Fitting a Helical Minibinder to a Ketosteroid Isomerase Homolog

How does a small helical protein hold on to a surface made largely of loops? Loops rich in glycine, alanine and proline offer exposed backbone and small nonpolar patches, and any polar group that a binder covers must give up its water. That was the problem posed by this site on a ketosteroid isomerase homolog from Geodermatophilaceae, where such loops lay alongside a stretch of helix and a little strand.

The target sequence was: MDGNEYGVRAALEAWAQAVRQADVDAVLALHSDDVVLFDVPPPMTITGTEGYLAQWRLFWDAQGEGLFDVSDLTVVAGDDVAFAHGLLRIGAAGTEGFQVRLTVGLRRDGERWLVTHEHHSVPAG

The starting design, a 92-residue minibinder, was: MSEEDREEVRRLLREVGRAARGLTNPSIYGKLFERIAVAAILFFRGGEEYDRLLEARLEEIERLLKKVPKEEREYIEAVERLVRKMREVLSR

All structures and binding effects described here were computed, and none was measured in an experiment.

In the starting model, the binder's second helix supplied most of the interface, from Pro26 against the target's Glu96 to Arg45 against its Pro43, Gln55 and Leu58. The first helix met the target's Asp61 and Ala62, and the third rested on its Pro42.

The first mutant changed the binder's glutamate 34 to aspartate. Following this edit, the target was predicted to be bound far worse than by the starting design. Both side chains reached from the second helix to the target's Phe98, so the contacts did not explain the loss. Aspartate is one methylene shorter, and perhaps held its charge in a less comfortable place.

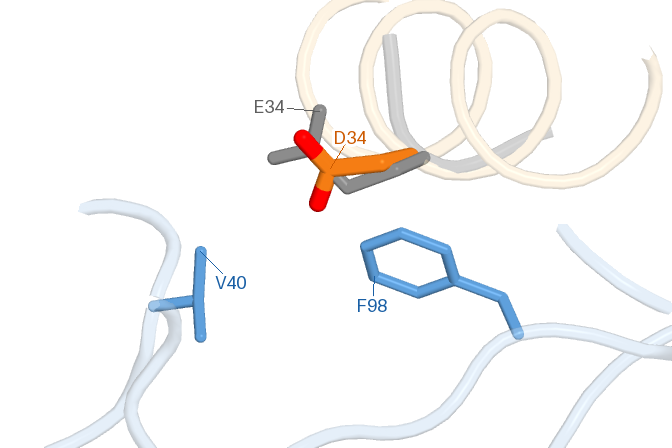
Glutamate 34 to aspartate, with the old side chain in gray, the new one in orange, and the target's Val40 and Phe98 in blue. Throughout, dashed lines are the polar contacts of just the one model drawn; the text goes by what most predictions agree on, which may be fewer bonds.

Adding two second-helix edits, phenylalanine 33 to tyrosine and alanine 40 to leucine, was expected to weaken binding. Phe33 had nestled among the target's Gln63, Ile90, Gly91 and Phe98, and tyrosine kept only Phe98. Ala40 had touched the target's Ala62, whereas leucine found no lasting partner. The extra bulk may have unseated the helix, though neither edit could be blamed alone.

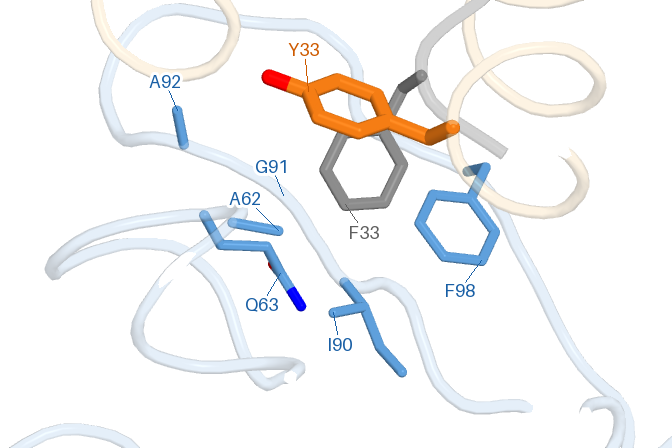
Phenylalanine 33 to tyrosine, near the target's Gln63, Ile90, Gly91 and Phe98.

Next to the starting design, the mutant changing arginine 10 to proline bound far worse in the prediction. Arg10, on the first helix, had formed a salt bridge with the target's Asp61, and the mutant could not be placed reliably on the target. Proline lacks both the charge and the backbone hydrogen that a helix needs, and either could have mattered.

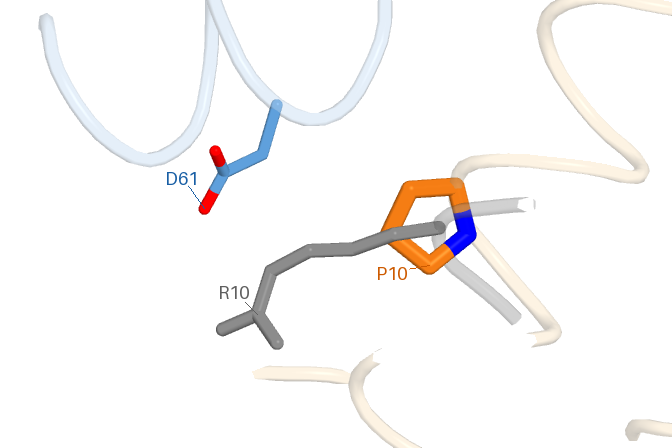
Arginine 10 to proline, shown with the target's Asp61.

Following an edit of tyrosine 29 to leucine, predicted binding was far weaker than for the starting design. From the second helix, Tyr29 had lain against the target's Gly91, Thr95 and Gly97 and hydrogen-bonded to the backbone of Ala92. With leucine, no trustworthy arrangement of the complex emerged. A flat ring with a polar tip plausibly suited this glycine-rich loop better than a branched aliphatic chain.

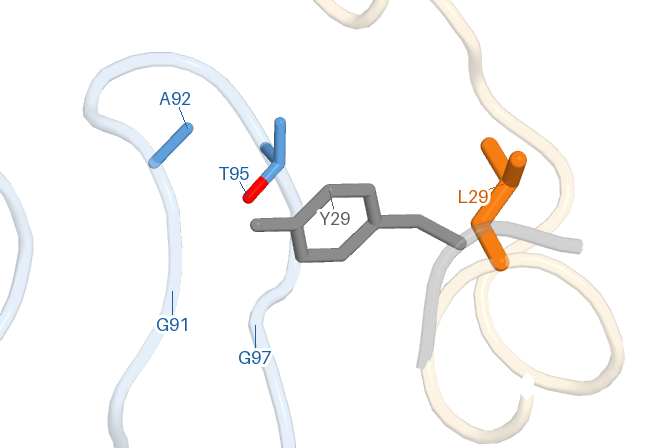
Tyrosine 29 to leucine, with the mutant laid onto the earlier design's pose beside the target's Gly91, Ala92, Thr95 and Gly97.

Changing leucine 13 to lysine, on the first helix, was expected to tighten binding. Leucine had pressed on the target's Ala62, while lysine only grazed Ala62 and Gln63. Elsewhere, the binder's Phe33, Glu34 and Ala37 gained contacts with the target's Gly97, Val122 and Phe98, respectively, as Tyr29 lost much of its hold on the loop. A flexible, charged side chain may have let the second helix settle differently. This mutant became the best design so far, and Lys13 was carried forward.

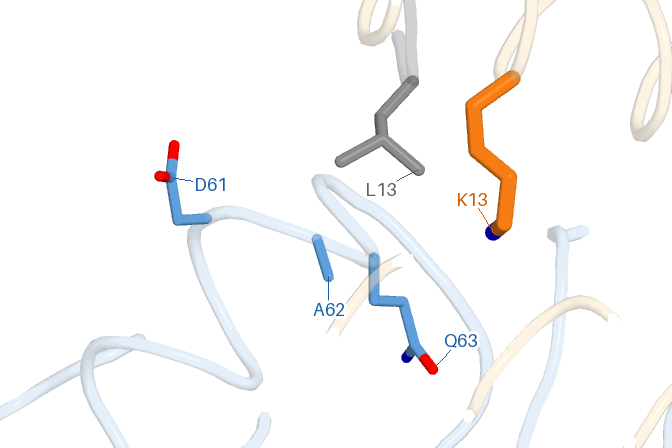
Leucine 13 to lysine, beside the target's Asp61, Ala62 and Gln63.

Next to the best design so far, a mutant combining arginine 35 to proline with valine 38 to serine was modelled as binding far worse. Arg35 had brushed the target's Gly125, and Val38 its Val40 and Pro41, but neither replacement kept a stable contact. The binder's Ala37 also left the target's Phe98, and Ile41 left its Phe59. Proline might have strained the second helix, or serine might have been too polar for its neighbours.

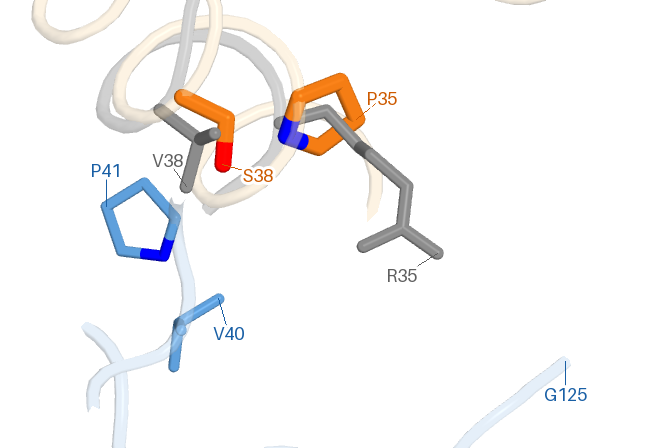
Valine 38 to serine and arginine 35 to proline, with the target's Val40, Pro41 and Gly125.

Following the edits glycine 17 to aspartate and phenylalanine 44 to leucine, the target was predicted to be bound better than by the best design so far. On the first helix, Gly17 had scarcely reached the target's Ala92 and Thr95, whereas aspartate sat against Ala92. On the second, Leu44 kept the contacts that phenylalanine had by then made with the target's Asp61 and Ala62. Replacing glycine may have steadied the helix and filled a gap, but the credit could not be divided. Both edits joined Lys13 in the new best design so far.

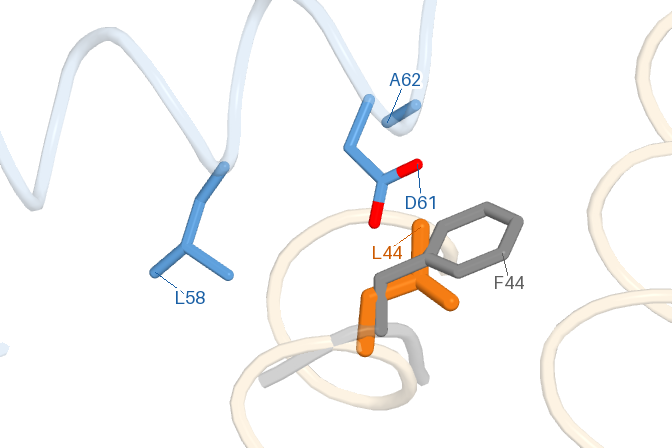
Phenylalanine 44 to leucine, beside the target's Leu58, Asp61 and Ala62.

Adding arginine 10 to glutamate together with glutamate 34 to methionine was expected to make binding far weaker. The salt bridge to the target's Asp61 gave way to two negative charges close together, a likely source of repulsion. Met34 kept the target's Phe98 but exchanged Val122 for Val40. This mutant alone could not separate the two effects.

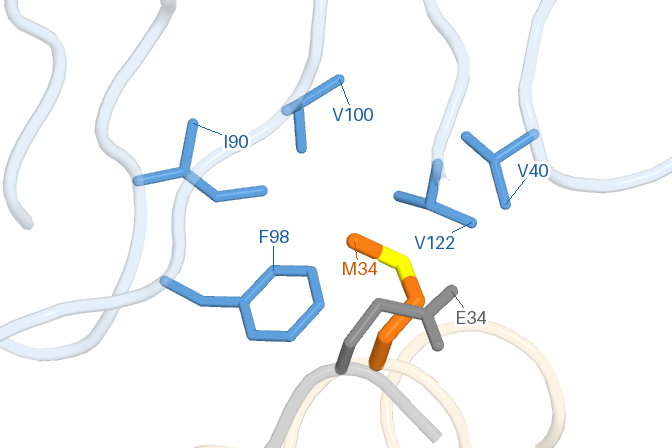
Glutamate 34 to methionine, with the target's Val40, Phe98 and Val122.

Compared with the best design so far, the mutant changing glycine 30 to alanine was predicted to bind about equally well. Either residue, on the second helix, only skimmed the target's Gly97 and Phe98. A few contacts appeared elsewhere, including a hydrogen bond from the binder's Lys13 to the backbone of the target's Ala62, without evident benefit. There seemed to be room for a methyl group, but the edit was not kept.

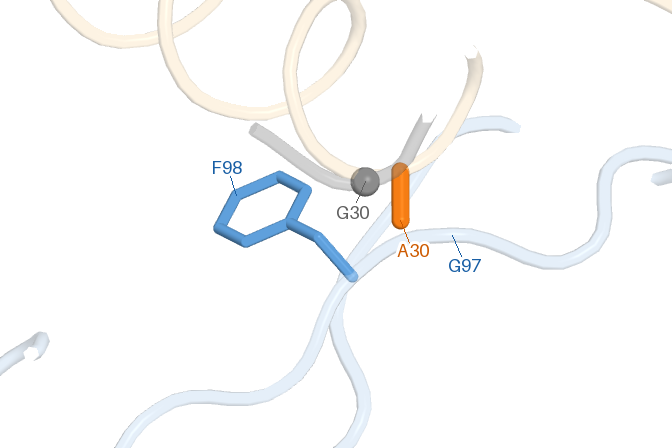
Glycine 30 to alanine, next to the target's Gly97 and Phe98.

Following arginine 21 to lysine and arginine 35 to proline, the target was bound, in the model, about as well as by the best design so far. Arg21 had hydrogen-bonded to the backbone of the target's Ala93, and lysine leaned on Gly94 instead. Pro35 gave up light contacts with the target's Val122 and Gly125. Neither edit was retained. Proline's being tolerated here cast suspicion on Ser38 in the earlier pair, although the surrounding sequences differed.

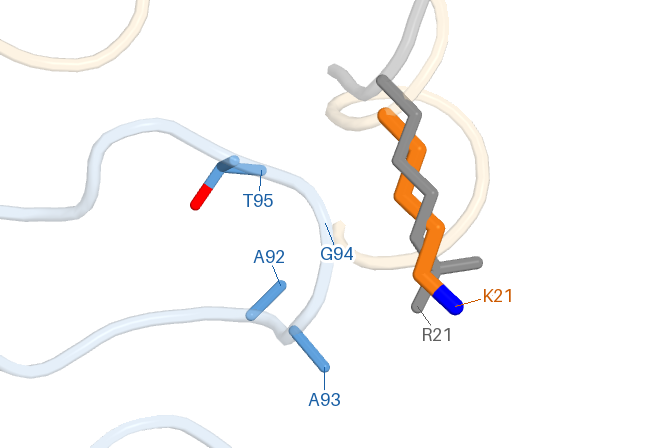
Arginine 21 to lysine, by the target's Ala92, Ala93, Gly94 and Thr95.

Adding glutamate 34 to methionine by itself was expected to weaken binding. Again the side chain kept the target's Phe98 and traded Val122 for Val40, while the binder's Lys31 lost its hydrogen bond to the backbone of the target's Gly125, and Ala37 came away from Phe98. The penalty was smaller than when Glu10 had been present too, which supported the inference that the charge facing the target's Asp61 mattered.

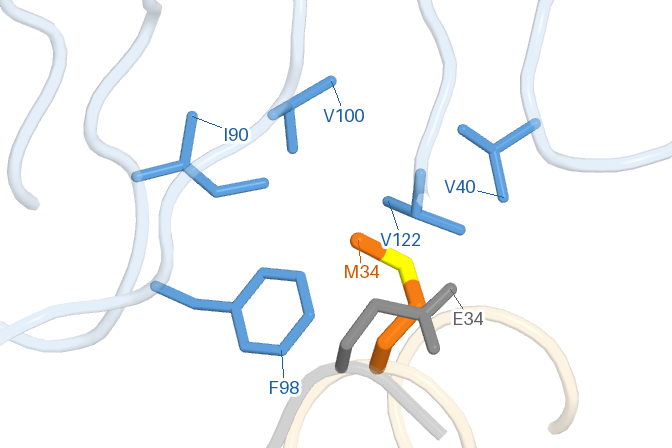
Glutamate 34 to methionine, among the target's Val40, Ile90, Phe98, Val100 and Val122.

Next to the best design so far, a mutant with glutamate 34 to phenylalanine and arginine 45 to glutamine was computed to bind far worse. Phe34 touched the target's Val40 as well as Phe98 and Val122. Further along the second helix, Gln45 kept the target's Gln55 and Leu58, lost Pro43, and hydrogen-bonded to the backbone of Pro42. The binder's Lys31 lost its bond to Gly125, but these modest shifts did not readily explain so large a drop.

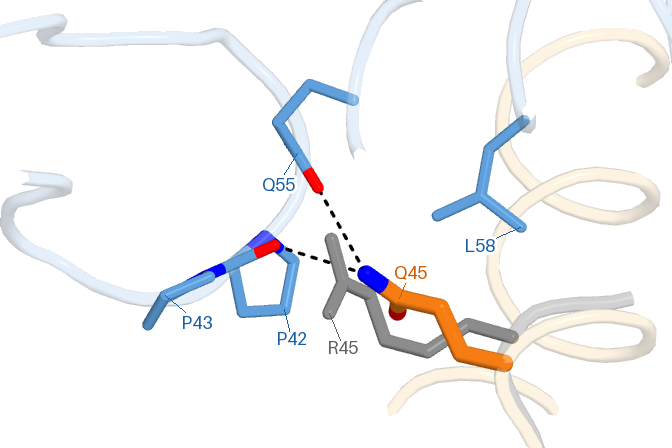
Arginine 45 to glutamine, with the target's Pro42, Pro43, Gln55 and Leu58.

Following glutamate 34 to tyrosine, the target was predicted to be held less well than by the best design so far. Tyrosine met the same target residues, Phe98 and Val122, so the contacts gave no explanation. Since a shorter acid and uncharged replacements had all fared worse, glutamate's combination of reach and charge may have been what counted.

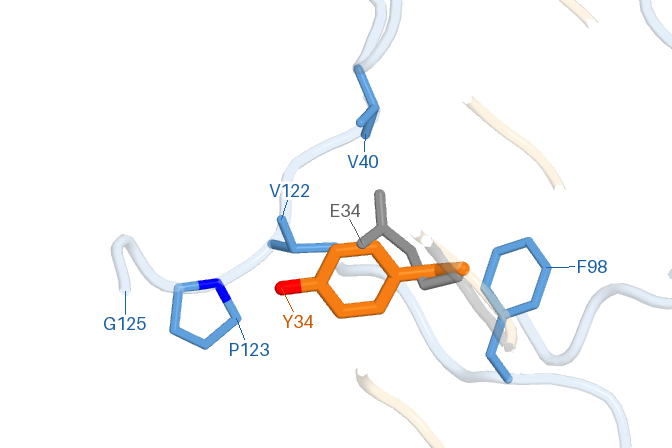
Glutamate 34 to tyrosine, near the target's Val40, Phe98, Val122 and Gly125.

Adding aspartate 17 to phenylalanine along with glutamate 34 to phenylalanine was expected to weaken binding greatly. Phe17 still lay on the target's Ala92, and Phe34 added the target's Val40 to Phe98 and Val122. Nearby, the binder's Phe33 shifted from the target's Gly97 to Ile90 and Gly91, and its Lys31 and Ala37 lost their contacts. Exchanging two acids for rings may have disturbed the seating of the helices, with each edit's share unknown.

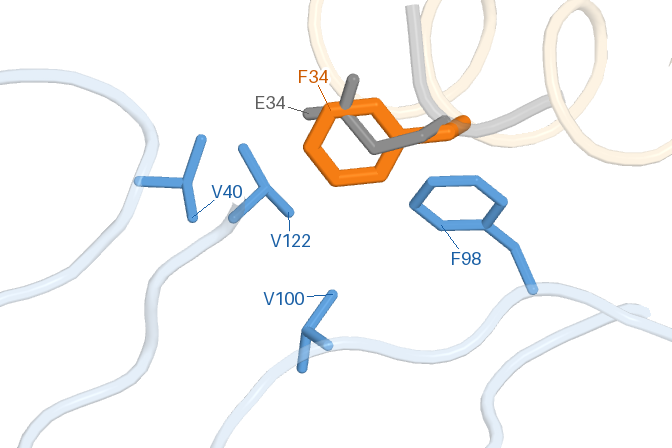
Glutamate 34 to phenylalanine, with the target's Val40, Phe98, Val100 and Val122.

Against the best design so far, the mutant pairing phenylalanine 33 to isoleucine with arginine 45 to tyrosine bound far worse in the prediction. Phe33 had rested on the target's Gly97 and Phe98, and Arg45 had engaged its Pro43, Gln55 and Leu58. The new complex was too uncertain for its contacts to be read. Altering two widely spaced points on the second helix may have left it poorly anchored.

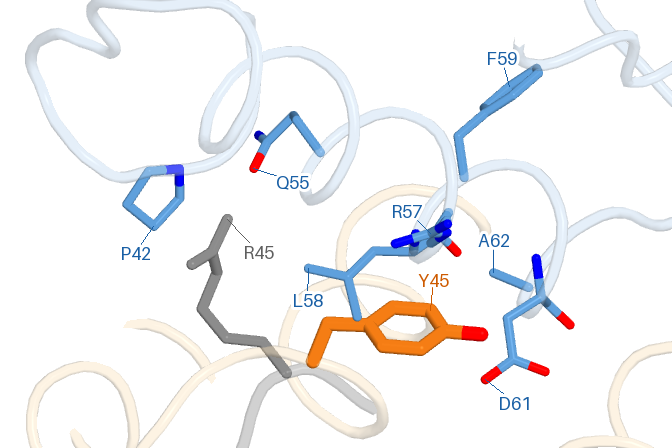
Arginine 45 to tyrosine, with the mutant laid onto the earlier design's pose near the target's Pro42, Gln55 and Leu58.

Following isoleucine 41 to tryptophan, modelled binding fell far below that of the best design so far. Ile41, on the second helix, had fitted among the target's Pro41, Leu58 and Phe59. Tryptophan kept Pro41 and Phe59, lost Leu58, and spread to Val40 and Ala62. The patch was nonpolar, but the indole was probably too large for it.

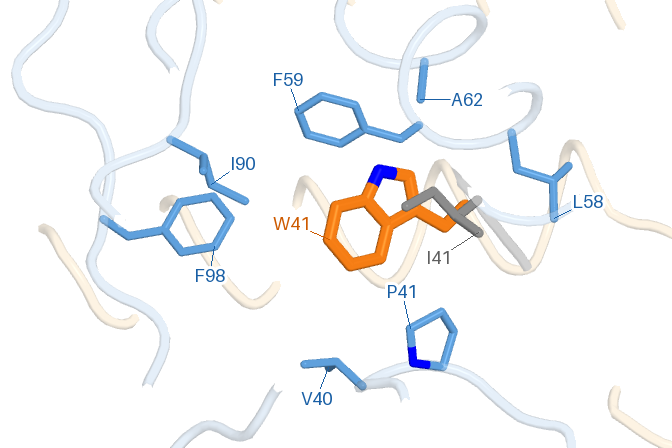
Isoleucine 41 to tryptophan, among the target's Val40, Pro41, Leu58, Phe59 and Ala62.

Changing the binder's phenylalanine 33 to tryptophan was expected to make binding far weaker. The larger ring kept the target's Phe98 and exchanged Gly97 for Gln63, Ile90 and Gly91. Meanwhile the binder's Ala37 parted from Phe98, and its Lys31 from the target's Gly125. Tryptophan thus touched more of the target, perhaps at the cost of displacing its own neighbours.

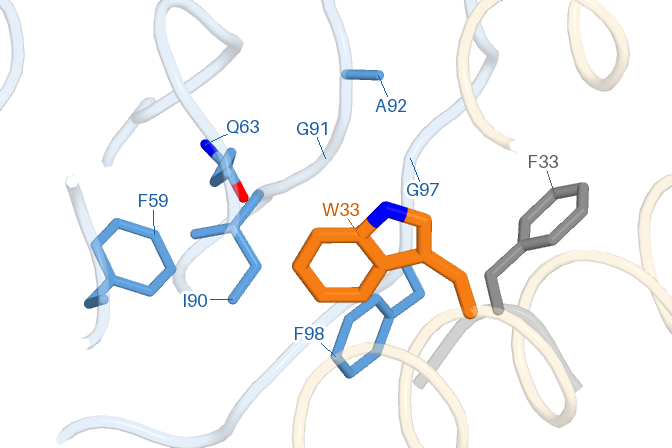
Phenylalanine 33 to tryptophan, with the target's Gln63, Ile90, Gly91, Gly97 and Phe98.

Next to the best design so far, the mutant with only phenylalanine 33 to tyrosine was predicted to bind worse. Tyrosine retained the target's Gly97 and Phe98, added Gly91 and Thr95, and hydrogen-bonded to the backbone of Ala92, so the contacts did not account for the result. Possibly the hydroxyl cost more to strip of water than it recovered, which would also fit the earlier mutant containing Tyr33.

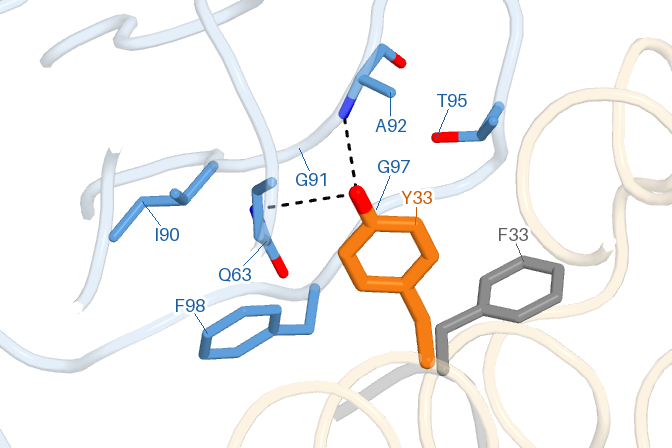
Phenylalanine 33 to tyrosine, beside the target's Gly91, Ala92, Thr95, Gly97 and Phe98.

The best design overall carried leucine 13 to lysine, glycine 17 to aspartate and phenylalanine 44 to leucine. It was predicted to bind far better than the starting design, and its interface was modelled with confidence.

Its sequence was: MSEEDREEVRRLKREVDRAARGLTNPSIYGKLFERIAVAAILFLRGGEEYDRLLEARLEEIERLLKKVPKEEREYIEAVERLVRKMREVLSR

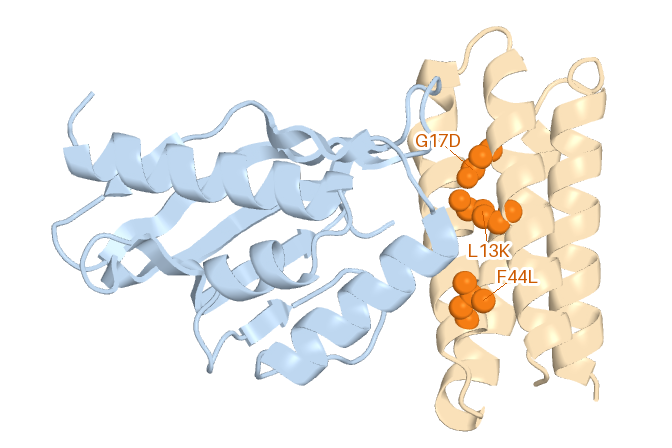
The whole final complex, with the target in pale blue, the binder in pale orange, and the side chains that differ from the start as orange spheres.

What, then, did this target want? The predictions favored a second helix with closely fitted nonpolar side chains: phenylalanine at 33 against the target's Gly97 and Phe98, and isoleucine at 41 against its Pro41, Leu58 and Phe59. They preferred glutamate at 34 to everything tried there, and tyrosine to leucine at 29 in the starting design. The binder's Val38 and Arg45, beside the target's run of prolines, also looked worth keeping, though they were edited only in pairs. On the first helix, the predictions favored arginine at 10 opposite the target's Asp61, and lysine over leucine at 13. Aspartate at 17 was favored jointly with leucine at 44.

The predictions disfavored proline or a negative charge at binder position 10, tryptophan at 33 or 41, a hydroxyl on the ring at 33, and a shorter or more hydrophobic residue at 34. On this surface, a side chain that touched more of the target often came with weaker predicted binding.